# Reading a Nanobody Interface on a Bacterial Cupin

A lone tyrosine, set on a strand with an arginine two positions away on either side, is the only aromatic residue at this site. The target is a bacterial Cupin 2 conserved barrel domain-containing protein, and the binder is a nanobody.

Target sequence: MIEQIYELSTRDEKVIEKIIQDENIHYNHMILRKNDDLPEHYSNSTVYMTVVRGMLSIGLNDQIVRQYDRGTLLKIPKNTKMNVKNLSDNVLELIVVKSPAPSK

Starting nanobody: QLQLVESGGGLVQPGGSLRLSCEASGFTSSIYISGWYRQAPGKQRELVAFISKDGIIYYADSVKGRFTISRDNAKNTVYLQMNSLRPEDTAIYYCATAVPSPGDPRILTDYWGKGTPVTVSS

Predicted complex (target, then binder):
Amino acid sequence: MIEQIYELSTRDEKVIEKIIQDENIHYNHMILRKNDDLPEHYSNSTVYMTVVRGMLSIGLNDQIVRQYDRGTLLKIPKNTKMNVKNLSDNVLELIVVKSPAPSK
Amino acid sequence: QLQLVESGGGLVQPGGSLRLSCEASGFTSSIYISGWYRQAPGKQRELVAFISKDGIIYYADSVKGRFTISRDNAKNTVYLQMNSLRPEDTAIYYCATAVPSPGDPRILTDYWGKGTPVTVSS
């Protein structure tokens, strides 16, 4: 087969999956429940974050916290302090791609 | 000329009620107004209530049970019914939307209304 096939989790429980980690990109799939968050960190590459379903609450550097719903794609520069949370009762599902692939 | 217009603010006694409205004028058919924020003197602007395109509703813990967000999609108007008001609800209330950037219409940028002041005082 020319294509490589990956299966994403369909469970509604907290999941952080590293789906692709090749020389070009890191492709992550995340499912967050109410009050789940990600550790505060600085992006080590350009981050492309897609809200697949639910409501994203995100703090970027010193900006006010923003809410984004399904169908939003965020392009976040390298070296941005990021705080990601799910503040709603509904499951938050994200696709998070880093390009270029971050160095070790 | 695009404008977000908040209305319905004012001076009210503790325990009172107000209904805020937010609507776009200037006829941009793609505008989706999704939430209410507030800023008290000396504090950062904070999310109060949010309603997603899919009808997911969020309330800040400080207002849950007292405030109700609703949306009239036909009028592209979002409402905030505020009941049992307290002095700590005193703030300027803002609605927000995202609009196409002048440089690239696929890029969205924040657009805020001027706000409507709410004062809860004896």

Every structure and effect here is a computer prediction, with nothing measured in a laboratory. Numbering runs sequentially along each chain, without an antibody scheme. Target residues are labelled as such, and all others are the nanobody's. Each variant is compared with the working design, the best so far.

## 1. Positions 54 and 56

Q: In CDR2, Asp54 forms a salt bridge with target Arg70, and Ile56 rests against target Gly54 and Asn90. What happens with serine in place of Asp54 and threonine in place of Ile56?

A: Computed binding goes down. No reliable pose emerges, and the cost could come from lost charge, lost nonpolar surface or both.

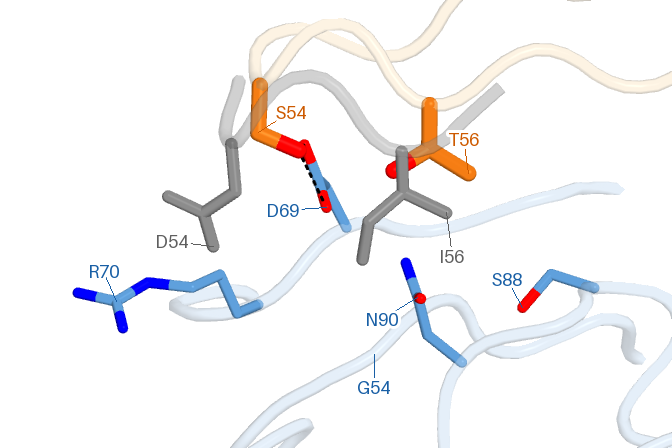
Serine in place of Asp54 and threonine in place of Ile56 near target Gly54, Arg70 and Asn90, with old side chains gray, new ones orange and target residues blue. These views use one predicted model apiece and draw its polar contacts as dashes; a bond that most other predictions lack is treated as absent in the text.

## 2. Position 54

Q: What about tryptophan in place of Asp54, the partner of target Arg70?

A: The predicted effect is negative, and the pose is uncertain. An aromatic ring can stack on arginine, but here it apparently cannot replace an opposite charge.

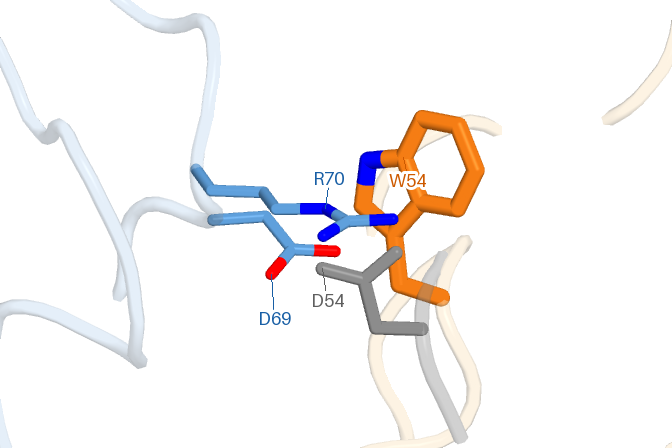
Tryptophan in place of Asp54, near target Asp69 and Arg70.

## 3. Position 110

Q: In CDR3, Asp110 makes a salt bridge with target Arg66. How does valine in place of Asp110 fare?

A: The modelled interface deteriorates sharply. The nanobody cannot be placed with confidence, which suggests that this charge pair is an anchor.

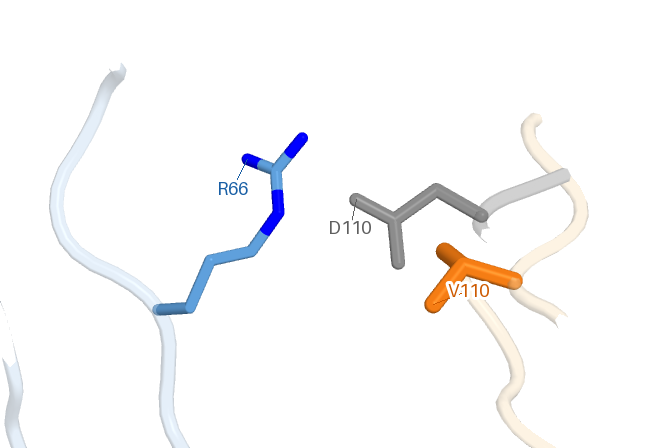
Valine in place of Asp110 beside target Arg66, with the variant laid onto the earlier pose.

## 4. Position 56

Q: Ile56 lies against target Gly54 and Asn90. What does serine in place of Ile56 do alone?

A: It is disfavored by the calculation. There is no dependable pose to inspect, but a small polar side chain probably covers these target loops less well.

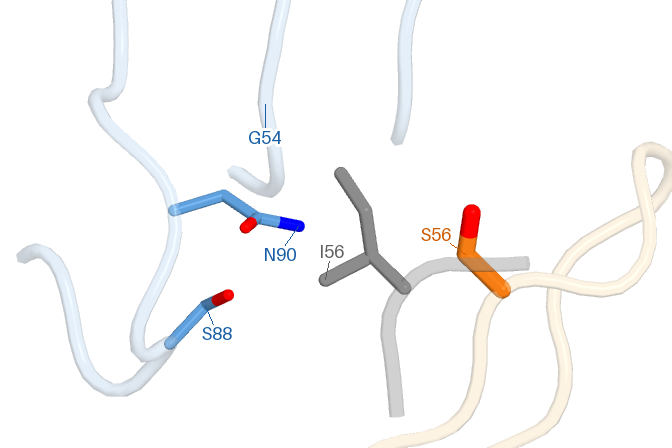
Serine in place of Ile56, near target Gly54, Ser88 and Asn90.

## 5. Positions 50 and 53

Q: In CDR2, Phe50 touches target Met55, Gln67 and Asp69, while Lys53 makes a backbone hydrogen bond to that aspartate. What follows from valine in place of Phe50 and histidine in place of Lys53?

A: The pair is predicted to be neutral and is not kept. Val50 reaches only target Gln67, and His53 retains the backbone bond. New hydrogen bonds from Tyr32 to target Asp69, Arg70 and Thr72 may offset the lost packing.

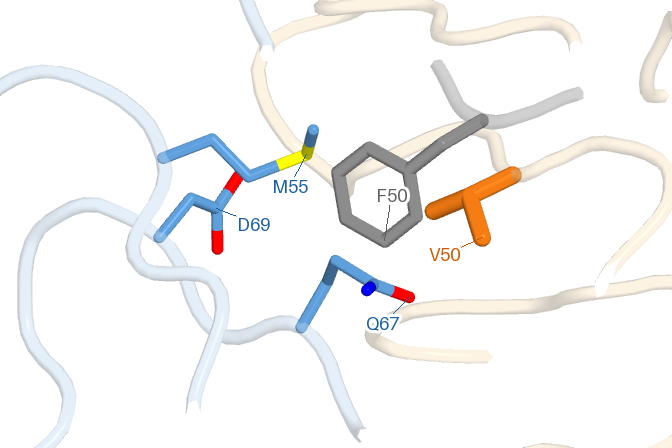
Valine in place of Phe50, with target Met55, Gln67 and Asp69.

## 6. Position 98

Q: Ala98, in CDR3, has no steady contact with the target. What does arginine in place of Ala98 do?

A: Computed binding goes up, and this becomes the working design. Arg98 lies against target Tyr68 and hydrogen-bonds to the backbone of target Gln67, although Arg45 leaves target Ile64. The long side chain seems to profit from a strand that alanine cannot reach.

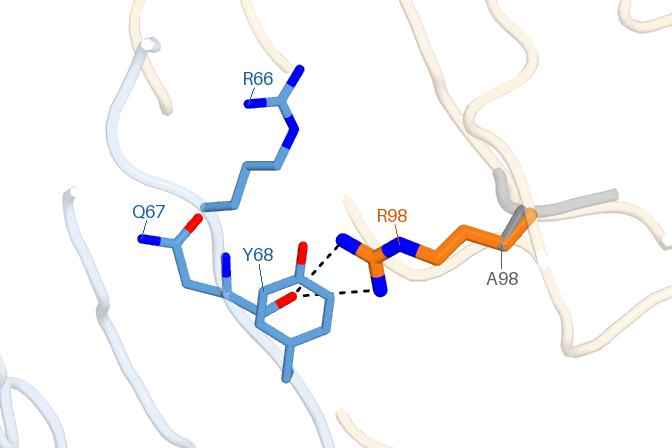
Arginine in place of Ala98, with target Arg66, Gln67 and Tyr68.

## 7. Positions 58 and 98

Q: Tyr58, in CDR2, covers target Met55 and Leu87, and Arg98 engages target Gln67 and Tyr68. What about lysine in place of both Tyr58 and Arg98?

A: The predicted effect is negative. Lys58 keeps only target Met55, while Lys98 loses both contacts and sits near the like charge of target Arg66. Either could be responsible, but positive charge alone does not appear to reproduce arginine's contacts.

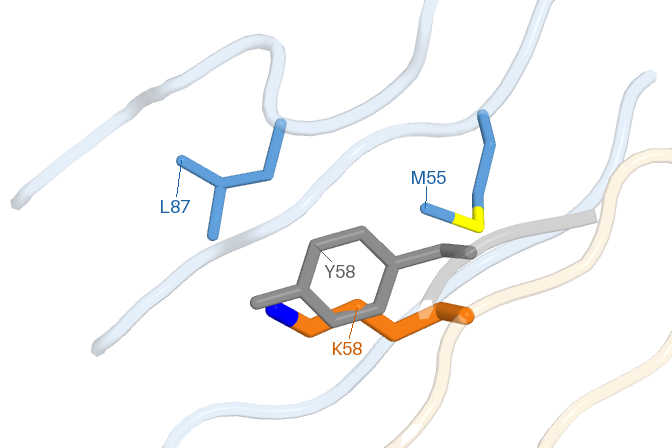
Lysine in place of Tyr58, with target Met55 and Leu87.

## 8. Positions 50 and 54

Q: Phe50 spans target Met55, Gln67 and Asp69, and Asp54 pairs with target Arg70. How do isoleucine in place of Phe50 and glutamine in place of Asp54 fare?

A: The modelled interface deteriorates. Ile50 misses target Asp69, and Gln54 trades the salt bridge for a hydrogen bond to the backbone of target Arg70. The lost charge is a plausible cause, though it is not isolated.

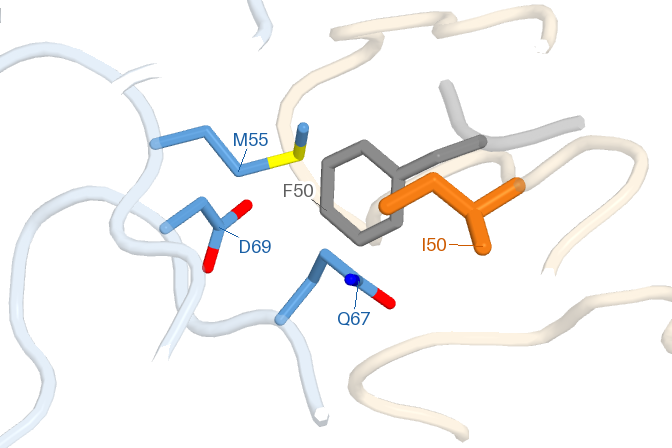
Isoleucine in place of Phe50, with target Met55, Gln67 and Asp69.

## 9. Positions 32 and 98

Q: Tyr32, in CDR1, hydrogen-bonds to target Asp69, and Arg98 contacts target Gln67 and Tyr68. What comes of arginine in place of Tyr32 and tyrosine in place of Arg98?

A: Computed binding is about unchanged, so the working design stands. Arg32 forms a salt bridge with target Asp69, while Tyr98 touches target Tyr68 without the backbone bond. A gain and a loss may cancel.

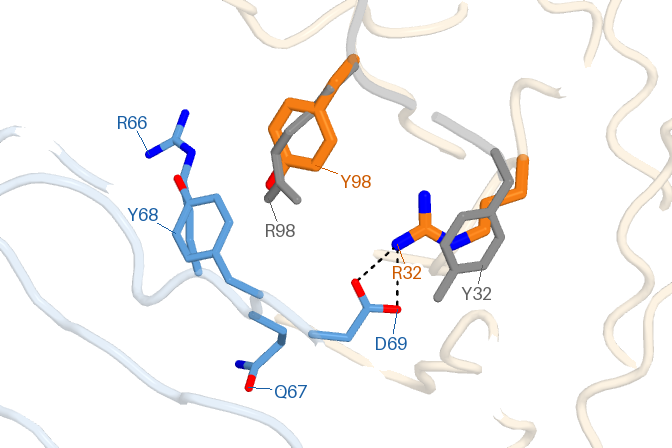
Arginine in place of Tyr32 and tyrosine in place of Arg98, with target Gln67, Tyr68 and Asp69.

## 10. Position 54

Q: How does glutamate in place of Asp54 fare opposite target Arg70?

A: It is predicted to be neutral, and aspartate stays. Glu54 preserves the packing and the salt bridge, so charge seems to matter more than length here.

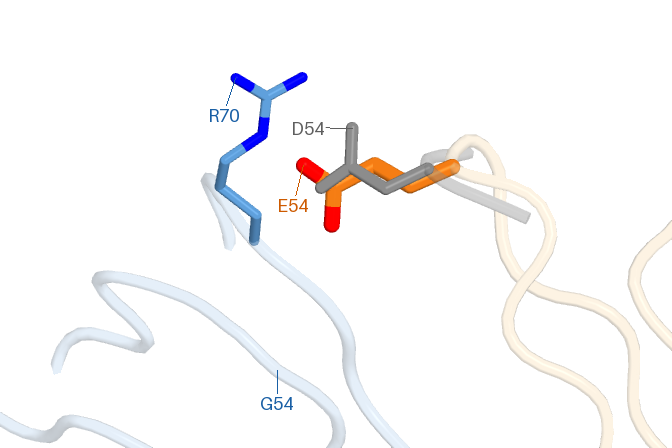
Glutamate in place of Asp54, with target Gly54 and Arg70.

## 11. Positions 33 and 98

Q: Ile33, in CDR1, has no steady target partner, whereas Arg98 holds target Gln67 and Tyr68. What about glutamate in place of Ile33 and alanine in place of Arg98?

A: The calculation disfavors the pair. Both new residues merely graze the target, the pose shifts, and Leu47, Phe50 and Lys53 lose contacts. Undoing the arginine probably contributes, given variant 6.

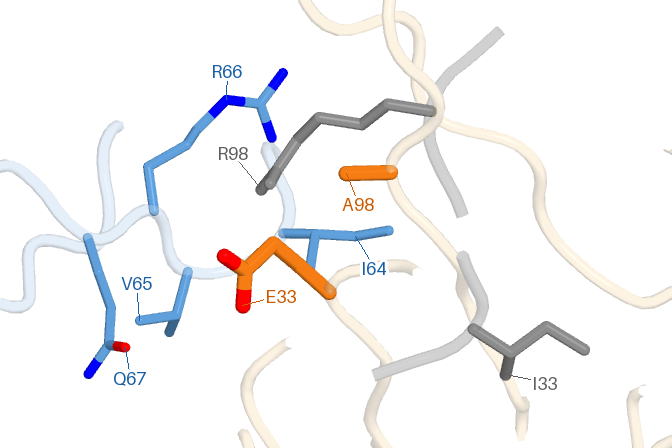
Glutamate in place of Ile33 and alanine in place of Arg98 near target Ile64 through Gln67, with the old binder laid onto the new pose.

## 12. Positions 52 and 53

Q: Ser52 and Lys53 both touch target Asp69, and Lys53 also bonds to the backbone of target Arg70. What happens with lysine in place of Ser52 and asparagine in place of Lys53?

A: Computed binding goes down. Lys52 gains a salt bridge to target Asp69, but the pose moves, Asn53 disengages, and Asp54 loses target Arg70. The new pair apparently cannot repay those losses.

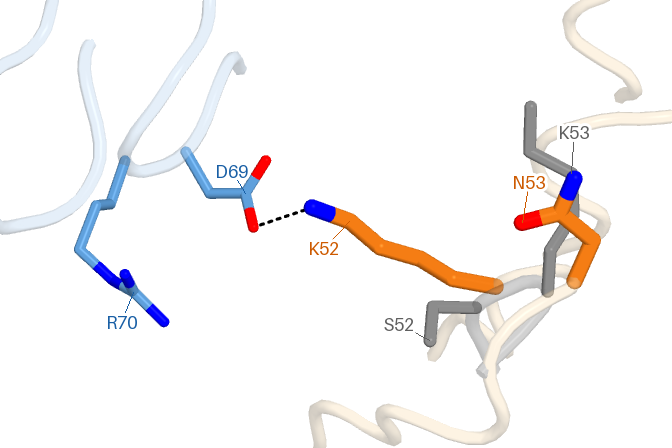
Lysine in place of Ser52 and asparagine in place of Lys53 near target Asp69 and Arg70, with the old binder laid onto the new pose.

## 13. Positions 51 and 110

Q: Ile51, in CDR2, makes no lasting target contact, and Asp110 pairs with target Arg66. What do arginine in place of Ile51 and glutamate in place of Asp110 do?

A: The modelled interface improves, and both mutations are carried forward. Glu110 keeps the salt bridge and also packs against target Arg66, while framework Gln44 and Arg45 reach target Asp62 and Ile64, respectively. Arg51 finds no steady partner, so the longer acid is the likelier cause, though neither is tested alone.

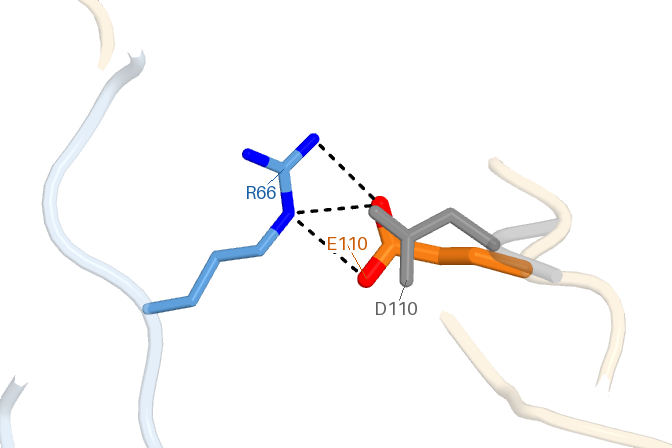
Glutamate in place of Asp110, beside target Arg66.

## 14. Positions 53 and 110

Q: Lys53 now forms a salt bridge with target Asp69, as Glu110 does with target Arg66. What about asparagine in place of Lys53 and lysine in place of Glu110?

A: The predicted effect is strongly negative. Both bridges vanish, and Arg98 loses its bond to target Gln67. Facing an arginine with lysine is probably costly, in line with variant 3, though Asn53 may contribute.

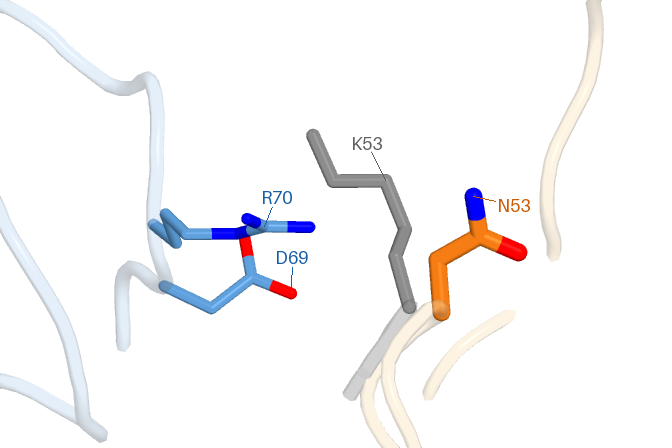
Asparagine in place of Lys53, with target Asp69 and Arg70.

## 15. Positions 52 and 54

Q: Ser52 touches target Asp69, and Asp54 pairs with target Arg70. How do arginine in place of Ser52 and tryptophan in place of Asp54 fare?

A: Together they are predicted to be deleterious. Arg52 bridges to target Asp69 and bonds to the backbone of target Arg70, but Trp54 has no steady contact and Lys53 loses its backbone bond. As in variant 12, a new salt bridge seems not to make up for the old one.

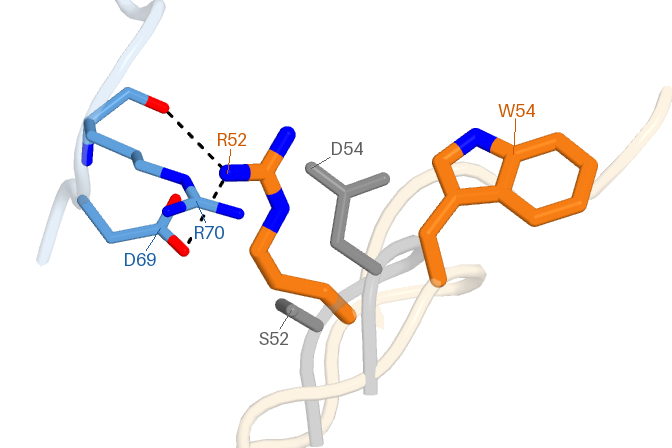
Arginine in place of Ser52 and tryptophan in place of Asp54 near target Asp69 and Arg70, with the old binder laid onto the new pose.

## 16. Positions 54 and 98

Q: Asp54 engages target Arg70, and Arg98 engages target Gln67 and Tyr68. What follows from isoleucine in place of Asp54 and leucine in place of Arg98?

A: Computed binding goes down steeply. Ile54 still touches target Arg70 and Leu98 still touches target Tyr68, but the salt bridge and backbone hydrogen bond are gone. Packing alone appears insufficient across these two positions.

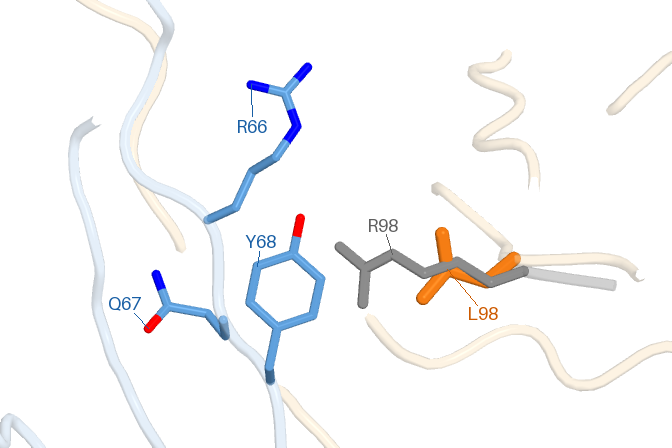
Leucine in place of Arg98, with target Arg66, Gln67 and Tyr68.

## 17. Positions 50 and 53

Q: Phe50 rests on target Met55, Gln67 and Asp69, and Lys53 holds that aspartate by a salt bridge and a backbone bond. What about tyrosine in place of Phe50 and arginine in place of Lys53?

A: The pair is favored by the calculation and joins the working design. Tyr50 keeps target Met55 and Gln67 and hydrogen-bonds to target Asp69, which Arg53 only brushes. The added hydroxyl is a plausible reason, but the two mutations are not separated.

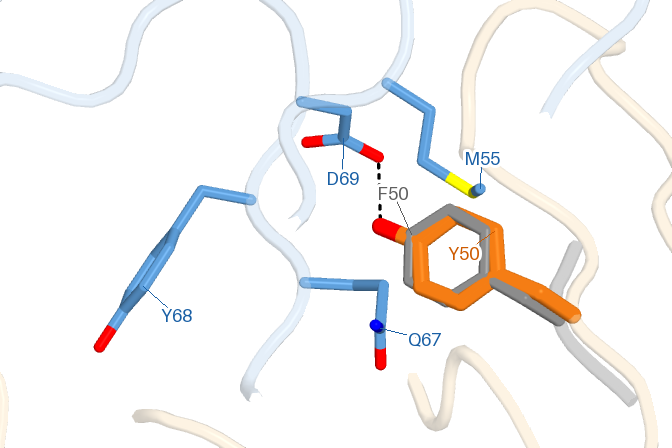
Tyrosine in place of Phe50, with target Met55, Gln67 and Asp69.

## 18. Positions 50 and 110

Q: Tyr50 hydrogen-bonds to target Asp69, and Glu110 packs and pairs with target Arg66. What happens with phenylalanine in place of Tyr50 and aspartate in place of Glu110?

A: The modelled interface deteriorates. Phe50 lacks the hydrogen bond, Asp110 keeps only the salt bridge, and framework Trp112 leaves target Ile64. Since Arg51 and Arg53 remain, at least one of Tyr50 and Glu110 appears to matter.

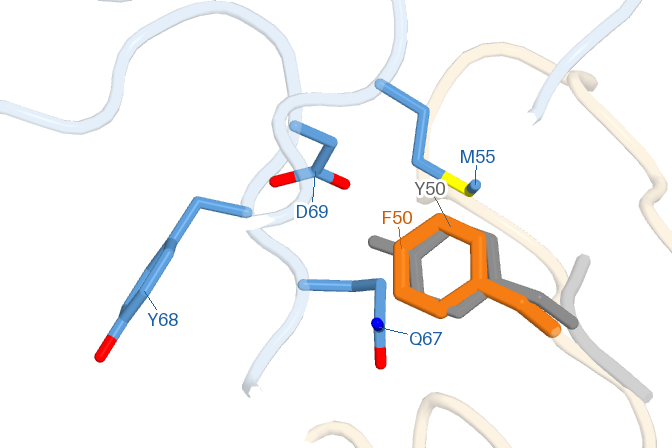
Phenylalanine in place of Tyr50, with target Met55, Gln67 and Asp69.

## 19. Positions 56 and 98

Q: Ile56 covers target Gly54, Met55 and Asn90, and Arg98 holds target Gln67 and Tyr68. How do threonine in place of Ile56 and tryptophan in place of Arg98 fare?

A: They are predicted to be strongly deleterious. Thr56 keeps only target Asn90, now with a hydrogen bond, and Trp98 keeps only target Tyr68. Asp54 also loses its salt bridge, so several losses probably add up.

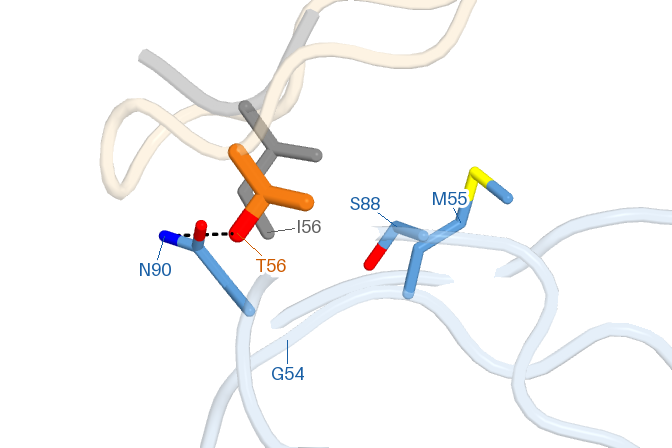
Threonine in place of Ile56, with target Gly54, Met55 and Asn90.

## What the target asks of a binder

The best design is variant 17, whose confidently modelled interface is predicted to be far better than the starting one. It carries Tyr50, Arg51, Arg53, Arg98 and Glu110.

Final nanobody: QLQLVESGGGLVQPGGSLRLSCEASGFTSSIYISGWYRQAPGKQRELVAYRSRDGIIYYADSVKGRFTISRDNAKNTVYLQMNSLRPEDTAIYYCATRVPSPGDPRILTEYWGKGTPVTVSS

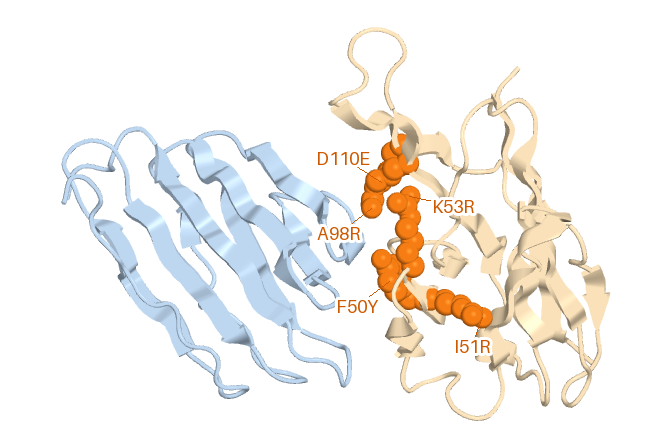
The final complex, with the target pale blue, the binder pale orange and side chains that differ from the start as orange spheres.

The predictions favor an acid opposite each of the site's arginines. Aspartate or glutamate serves at binder position 54, facing target Arg70, while glutamate may have the edge at 110, facing target Arg66. Between them, the predictions favor side chains that both pack and hydrogen-bond: arginine at 98 for target Tyr68 and the Gln67 backbone, and probably tyrosine at 50 for target Met55, Gln67 and Asp69. Ile56 and Tyr58 supply nonpolar cover around target Met55, and framework residues meet target Ile64 and Gln67. Arg51 and Arg53 have no demonstrated benefit of their own.

The calculation disfavors removing either acid or making position 56 small and polar. Variants with a long basic residue at 52, or with lysine, leucine or tryptophan at 98, are also disfavored, though each carries a second mutation, and tyrosine at 98 is tolerated alongside Arg32. Overall, the predictions favor adding contacts while both salt bridges to the target's arginines stay intact.